# Mutating a nanobody against a DUF721 protein

Our target is a DUF721 domain-containing protein from Sunxiuqinia.

Target sequence: MRRSNTQKLSDILKDYIEENRLGKKLTEVDLIASWEKVVGPMIAKYTESLRINNGTLFVKSSSPALRSELVMMKEQLKARLNEQAGEDIIKEIIFR

Starting nanobody, numbered sequentially along its chain: EVQLVESGGGLVQAGGSLRLSCVASGIKSNRRVRAWYRQPPGNERDWVATIFKDDTEYADSVKGRFTVSRDNAKNTLYLQMNSLEPEDTATYYCWDFFYDIWGQGTLVTVSS

Here is the predicted structure of the unmutated complex.
């Protein structure tokens, strides 16, 4: 996807915001921004990957200690992320 | 119930130093993620520094000037601010990640 054409993200976001509130490609960008806002820059720095598929958020952390903290508060994280998104997008979180 | 109370703010001249404190009550674990944020007048709240266990991270704008530390026996988080500049003027807030709670803030004013 990212190799075939260079596109300005601002142009894509503007189009989807005007027509759709949450486009699928915008959802991935919004997810990354929402993650950092909810967990803070330090935990975001130690997040190796963040993916959402069919309502399941997959989180990989480079820090076992931080991952343990996140696992202990999985339900609170789900609630805070959905609140940040403005809708009930995340149904489950899996930590790797 | 967990509460955070910041203190140590005040008026200081550029080039000066201040140490902020954030006292936590009701905390059961002292190794949780804690952070300092600041809100300049008329602006959004900006991240300043985070500590988790012995790991620390800083915003680029404060690296080398600010140091976050904690005293687990006193349930207190510190922010040592050196070489203060007028752009450091803000209300400084303590944040606990696990409980998602903020303190009331302490105002730091740096005069030129």
């Amino acid at each position: 996807m990212r190799r075939s054409n260079t596109q300005k993200l601002s142009d894509i976001l503007k189009d989807y915001i005007e027509e759709n509130r949450l486009g699928k490609k915008l959802t991935e960008v919004d997810l990354i921004a929402s993650w950092e806002k909810v967990v803070g820059p330090m935990i975001a720095k130690y997040t190796e990957s963040l993916r959402i598929n069919n309502g399941t958020l997959f989180v990989k952390s480079s820090s076992p200690a931080l991952r343990s903290e996140l696992v202990m508060m999985k339900e609170q994280l789900k609630a805070r992320l959905n609140e940040q998104a403005g809708e009930d997008i995340i149904k489950e979180i899996i930590f790797r | 119930e967990v509460q955070l109370v910041e203190s140590g703010g005040g008026l200081v001249q550029a080039g000066g130093s201040l140490r902020l404190s954030c006292v936590a009550s009701g905390i059961k674990s002292n190794r949780r993620v804690r952070a300092w944020y600041r809100q300049p007048p008329g602006n959004e709240r900006d991240w300043v520094a985070t500590i988790f266990k012995d790991d620390t991270e800083y915003a680029d704008s404060v690296k080398g000037r600010f140091t976050v530390s904690r005293d687990n026996a006193k349930n207190t988080l510190y922010l040592q601010m050196n070489s203060l500049e007028p752009e450091d003027t803000a209300t400084y807030y303590c944040w606990d990640f696990f409980y998602d709670i903020w303190g009331q803030g302490t105002l730091v004013t740096v005069s030129s």

Every structure and binding effect we discuss is computed rather than measured.

## 1. F97N

We begin in the binder's CDR3, where Phe97 nestles among the target's helical residues Val39, Ile43, Leu70, Met73 and Leu77 and makes a backbone hydrogen bond to its Arg80. Changing it to asparagine is predicted to be very harmful. The mutant has no reliable binding position, probably because a small polar amide cannot fill such a greasy pocket.

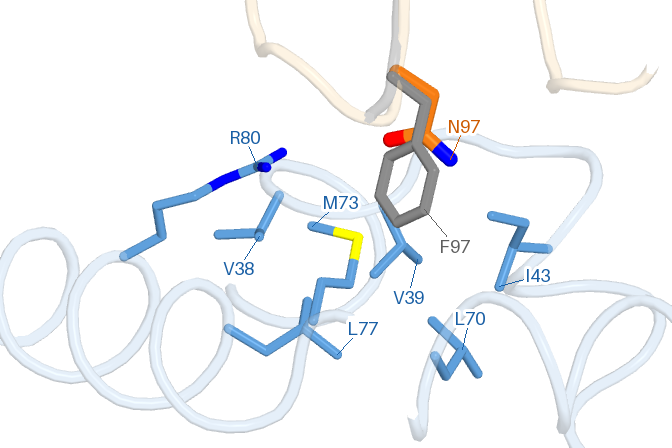
F97N laid onto the parent's pose, with the old side chain gray, the new one orange, and target Val39, Ile43, Leu70, Met73 and Leu77 blue. These views use one predicted model apiece and draw its polar contacts as dashes; the discussion ignores those that don't recur across predictions.

## 2. R32L and D100I

Next, take binder Arg32 in CDR1 and Asp100 in CDR3, which form salt bridges with target Glu69 and Arg80, respectively. Making both hydrophobic is predicted to do severe harm. The pose becomes uncertain. Leaving those target charges without polar partners may be the cost, though we cannot separate the mutations.

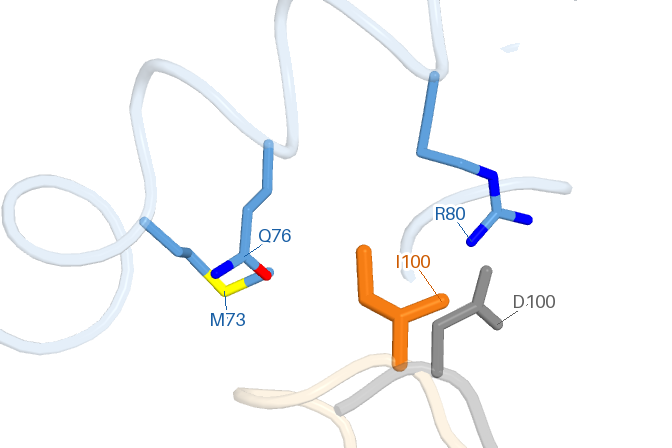
D100I beside target Met73, Gln76 and Arg80.

## 3. F98I

Binder Phe98, in CDR3, rests against target Met73. Isoleucine here is predicted to be very harmful, and no trustworthy complex emerges. Being hydrophobic is apparently not enough; a shorter, branched side chain may lack the reach.

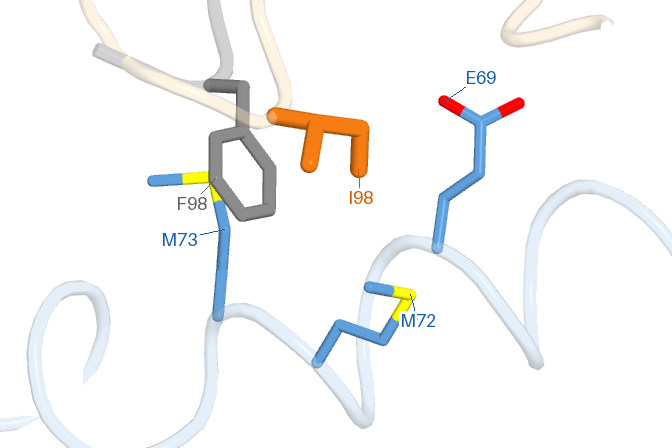
F98I near target Glu69, Met72 and Met73.

## 4. F52N and F97E

Now we change binder Phe52, in CDR2, which covers target Met42, Ala65, Leu66 and Glu69, along with the pocket-filling Phe97. The predicted harm is large, and the binder cannot be placed reliably. We are probably losing nonpolar contact at both sites while asking an oily pocket to accept a charge.

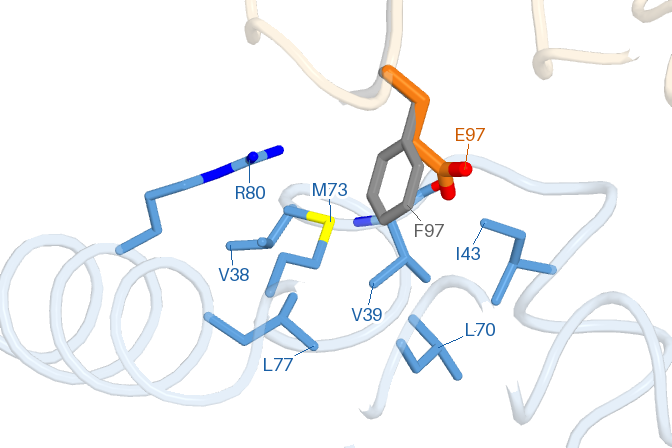
F97E laid onto the parent's pose, among target Val39, Ile43, Leu70 and Leu77.

## 5. K53R

Binder Lys53, in CDR2, only grazes target Ala65. Arginine in its place is predicted to be helpful, so this mutant becomes the parent sequence. Arg53 sits more fully against Ala65, and binder Phe98 gains a backbone hydrogen bond to target Arg80. The broad guanidinium group may offer more contact surface while keeping the charge.

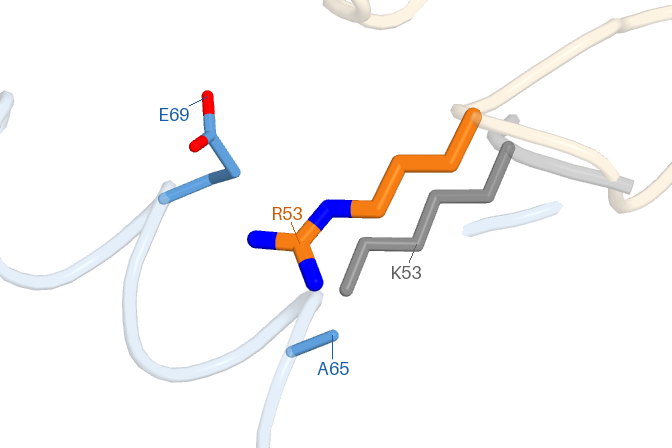
K53R with target Ala65 and Glu69.

## 6. F97V and F98K

In this parent, binder Phe97 occupies the pocket, Phe98 leans on target Met73, and both make backbone hydrogen bonds to target Arg80. Valine and lysine together are predicted to be highly harmful. We have no dependable contacts to read, but valine plausibly leaves much of the pocket empty.

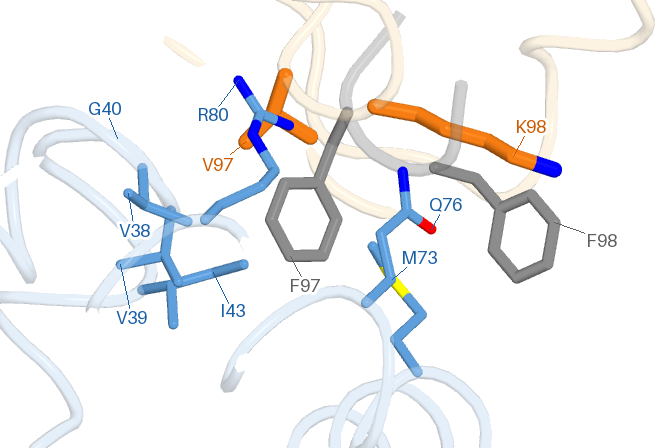
F97V and F98K near target Val39, Ile43, Met73 and Arg80.

## 7. W95F and F98I

Here we shrink binder Trp95, a CDR3 residue lying against target Val39, and replace Phe98 beside target Met73 and Arg80. This mutant is predicted to be very harmful, with its pose unresolved. F98I was already damaging alone, so we learn little about position 95.

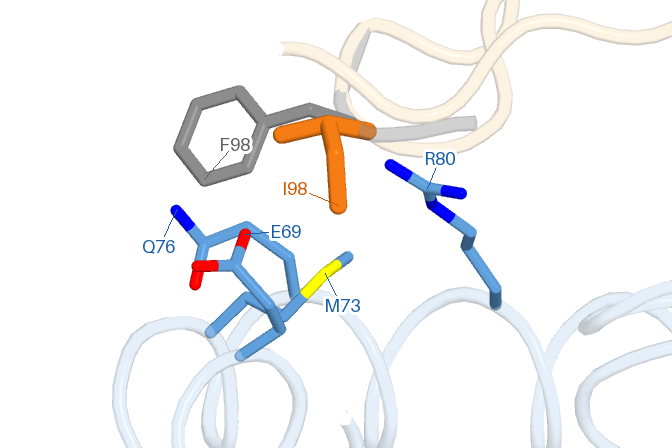
F98I laid onto the parent's pose, beside target Glu69, Met73, Gln76 and Arg80.

## 8. R32G and F98R

Binder Arg32, the salt-bridge partner of target Glu69, becomes glycine, while Phe98, against target Met73, becomes arginine. The pair is predicted to be helpful, and we carry both forward.

Notice where the charge goes. Gly32 hardly reaches Glu69, but Arg98 takes over the salt bridge, keeping the Met73 contact and the backbone hydrogen bond to target Arg80. Binder Val33 also settles against target Ile43. Arginine probably suits this spot because its long stem can lie along methionine while its tip meets glutamate, though neither mutation is tested alone.

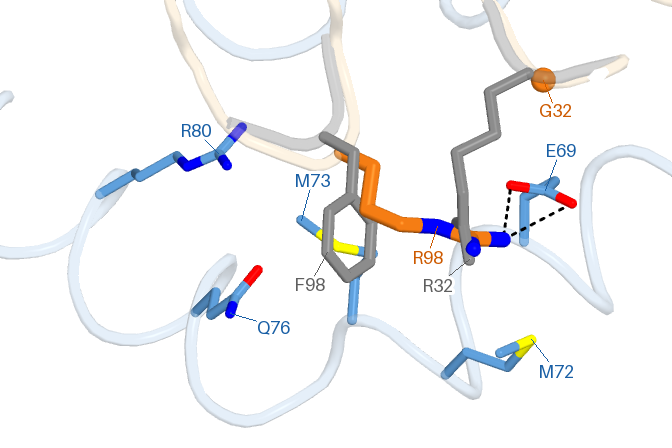
F98R and R32G with target Glu69, Met73 and Arg80.

## 9. T50K and Y99R

Binder Thr50, in CDR2, contacts target Met42, and Tyr99, in CDR3, brushes target Arg80. Positive charges at both positions are predicted to be severely harmful. No clear binding arrangement remains. Lysine may crowd Met42, and the new arginine may repel Arg80.

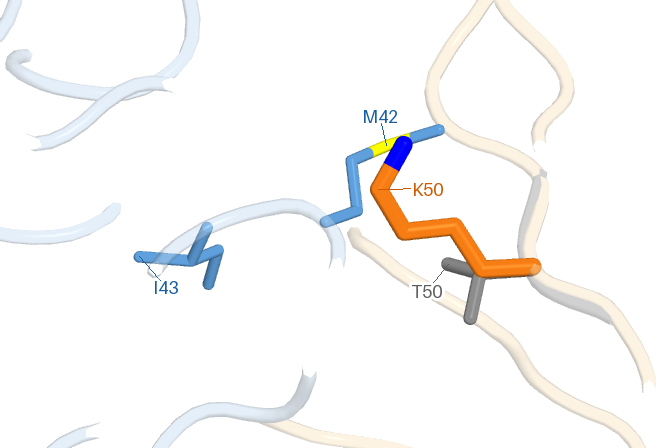
T50K laid onto the parent's pose, next to target Met42 and Ile43.

## 10. Y99S and D100N

Both these binder residues face target Arg80: Tyr99 skims it, while Asp100 lies against it and forms a salt bridge. Serine and asparagine are predicted to help, and they join the parent sequence. Ser99 still skims Arg80, and Asn100 keeps the close contact without the salt bridge. That bridge is evidently dispensable here, but the contacts do not explain the gain.

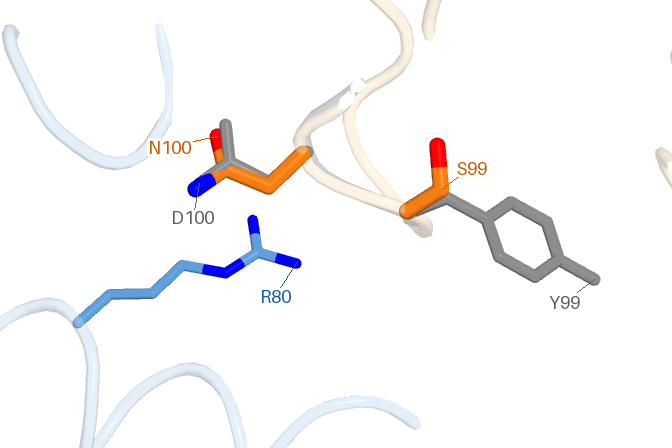
D100N and Y99S beside target Arg80.

## 11. F52R and N100Q

We now put arginine at binder Phe52, over target Met42, Ala65, Leu66 and Glu69, and lengthen Asn100 beside target Arg80. The prediction is of great harm, with no credible pose. Even with Glu69 nearby, this largely nonpolar patch may tolerate a charge poorly.

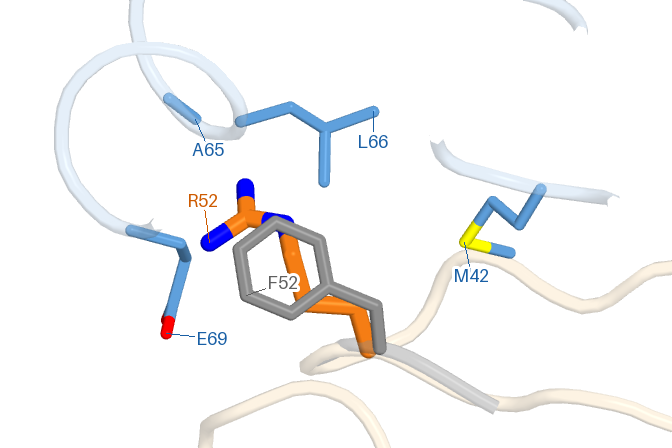
F52R among target Met42, Ala65, Leu66 and Glu69.

## 12. F52M and F97G

Methionine replaces binder Phe52 on that same patch, and glycine replaces Phe97, which now touches target Val39, Ile43, Leu70 and Leu77. Together they are predicted to be very harmful, leaving the binder's placement in doubt. An emptied pocket could account for this, so we cannot judge methionine separately.

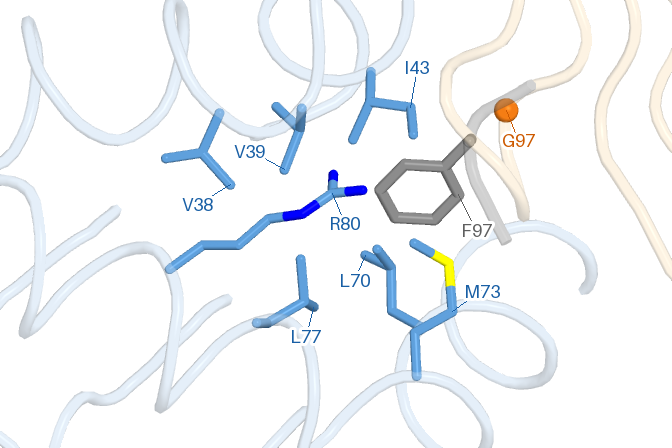
F97G with target Val39, Ile43, Leu70 and Leu77.

## 13. F52R and E57S

Both positions lie in the binder's CDR2 and contact target Met42; Glu57 also lies against target Lys45, forming a salt bridge. These mutations are predicted to be strongly harmful. The complex is poorly defined, perhaps because the loop gives up an aromatic contact and a charge pair at once.

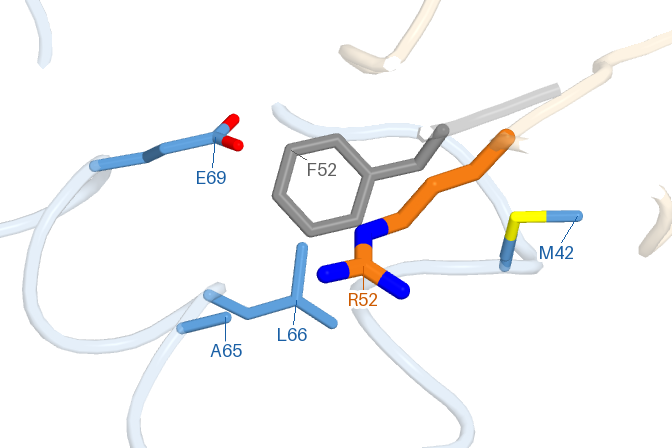
F52R facing target Met42, Ala65, Leu66 and Glu69.

## 14. D55E and F97V

Binder Asp55, in CDR2, just reaches target Met42. We lengthen it and put valine in place of Phe97 in the pocket. The combination is predicted to be very harmful.

This time we have contacts to inspect. Glu55 only grazes target Met42 and Tyr46. Val97 touches target Val39 and Met73 and keeps the backbone hydrogen bond to Arg80, but loses Ile43, Leu70 and Leu77. Binder Trp95 picks up target Val38 and Gly40, which apparently cannot make up for an underfilled pocket.

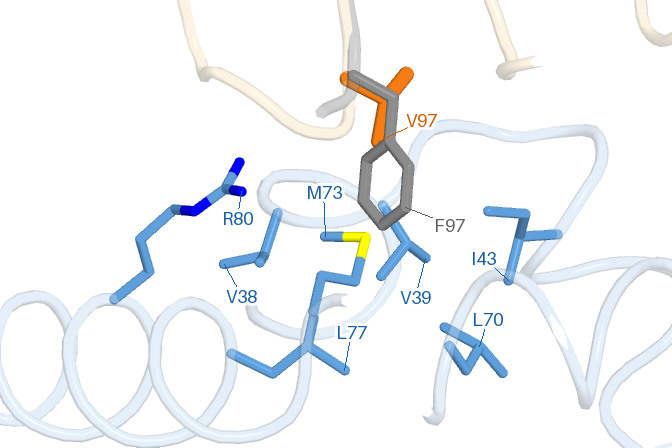
F97V among target Val39, Ile43, Leu70, Met73 and Leu77.

## 15. V33A and N100H

Binder Val33, in CDR1, meets target Ile43, and Asn100 meets target Arg80. With alanine and histidine, the predicted effect is severely harmful and the pose unreliable. Alanine may fall short of Ile43, or the histidine ring may fit badly beside Arg80.

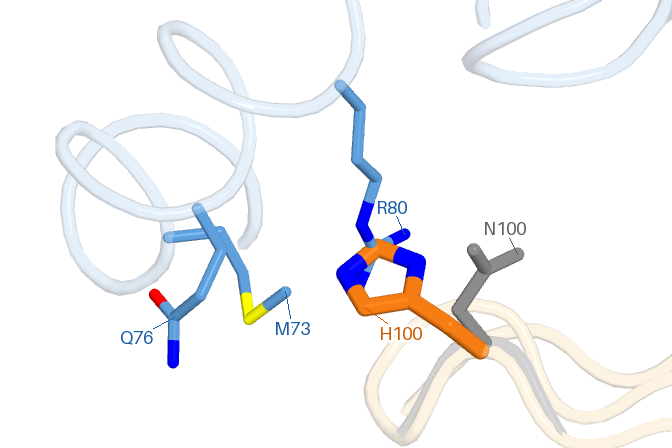
N100H laid onto the parent's pose, near target Met73, Gln76 and Arg80.

## 16. F97V and N100R

This mutant trims binder Phe97 in the pocket and replaces Asn100, next to target Arg80, with arginine. It is predicted to be highly harmful, and we get no convincing complex. Repulsion between the arginines may add to the loss of the ring.

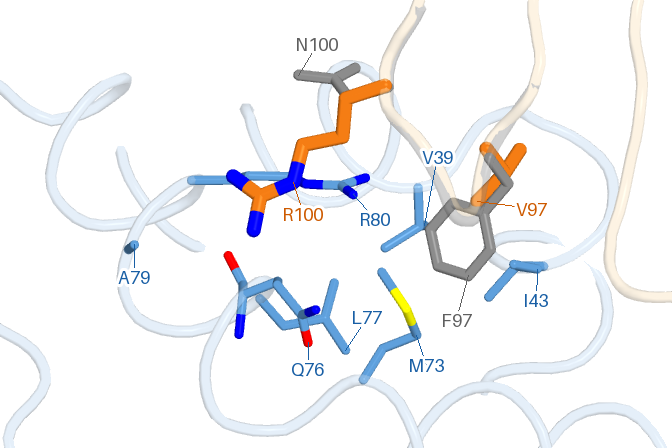
F97V and N100R laid onto the parent's pose, with target Val39, Ile43, Leu77 and Arg80.

## 17. F52Y and F97Y

What if we add a hydroxyl to both binder rings, Phe52 by target Leu66 and Phe97 in the pocket? The change is predicted to be very harmful, and the binding position becomes unclear. At least one site may lack room, or a hydrogen-bond partner, for the extra polar group.

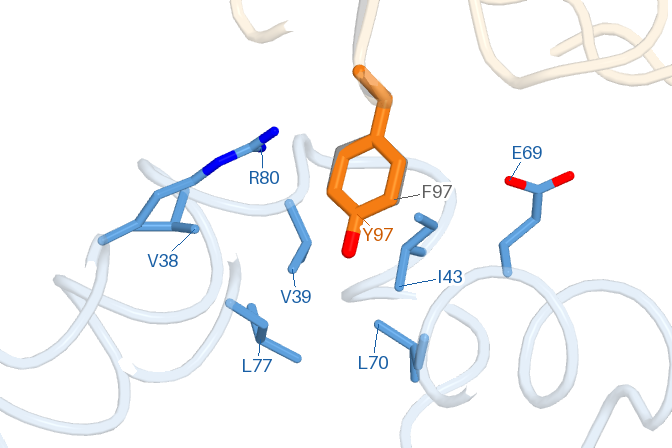
F97Y near target Val39, Ile43, Glu69, Leu70 and Leu77.

## 18. F52L and R53F

Binder Phe52 spans target Met42, Ala65, Leu66 and Glu69, while Arg53 in this parent only brushes Ala65. Leucine and phenylalanine are predicted to do great harm. Phe53 sits snugly against Ala65, and Leu52 keeps Ala65, Leu66 and Glu69 but loses Met42. That suggests reaching Met42 matters, although removing the arginine may also contribute.

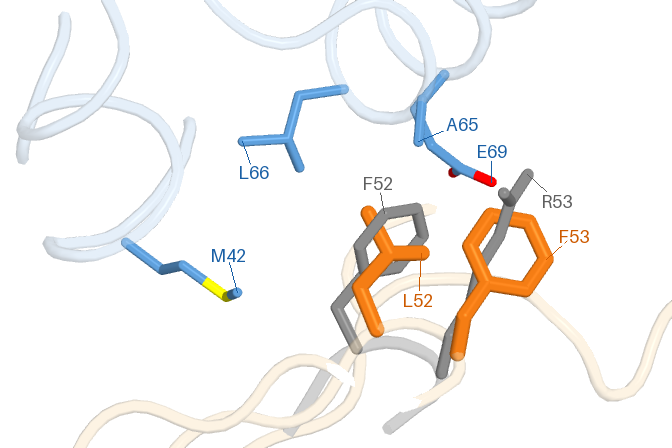
F52L and R53F with target Met42, Ala65, Leu66 and Glu69.

## What this target wants

Our best design is mutant 10, carrying R32G, K53R, F98R, Y99S and D100N. It is predicted to be far better than the start, with a confidently modelled interface.

Final sequence: EVQLVESGGGLVQAGGSLRLSCVASGIKSNRGVRAWYRQPPGNERDWVATIFRDDTEYADSVKGRFTVSRDNAKNTLYLQMNSLEPEDTATYYCWDFRSNIWGQGTLVTVSS

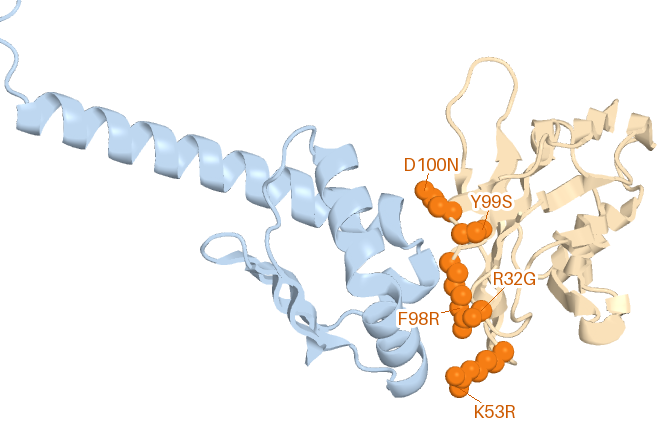
The whole final complex, with the target pale blue, the binder pale orange and the side chains that differ from the start as orange spheres.

The predictions favor phenylalanine at binder position 97, filling the pocket of target Val39, Ile43, Leu70 and Leu77. They also favor it at 52, reaching from target Met42 to Leu66, although that position never changes alone. At 98 they favor arginine, in company with Gly32, to pair with target Glu69 while covering Met73.

Around this core, the favored binder keeps Val33 on target Ile43, framework Trp47 on target Pro41, Thr50 on target Met42, Trp95 on target Val39, and Glu57 paired with target Lys45. Arginine is preferred to lysine at 53. Target Arg80 is met by backbone hydrogen bonds from binder residues 97 and 98, with small, neutral Ser99 and Asn100 alongside.

Above all, the predictions argue against making either phenylalanine smaller or more polar, and against isoleucine at 98. Added positive charge at 50, 99 or 100 also looks unfavorable, though we see it only in paired mutations.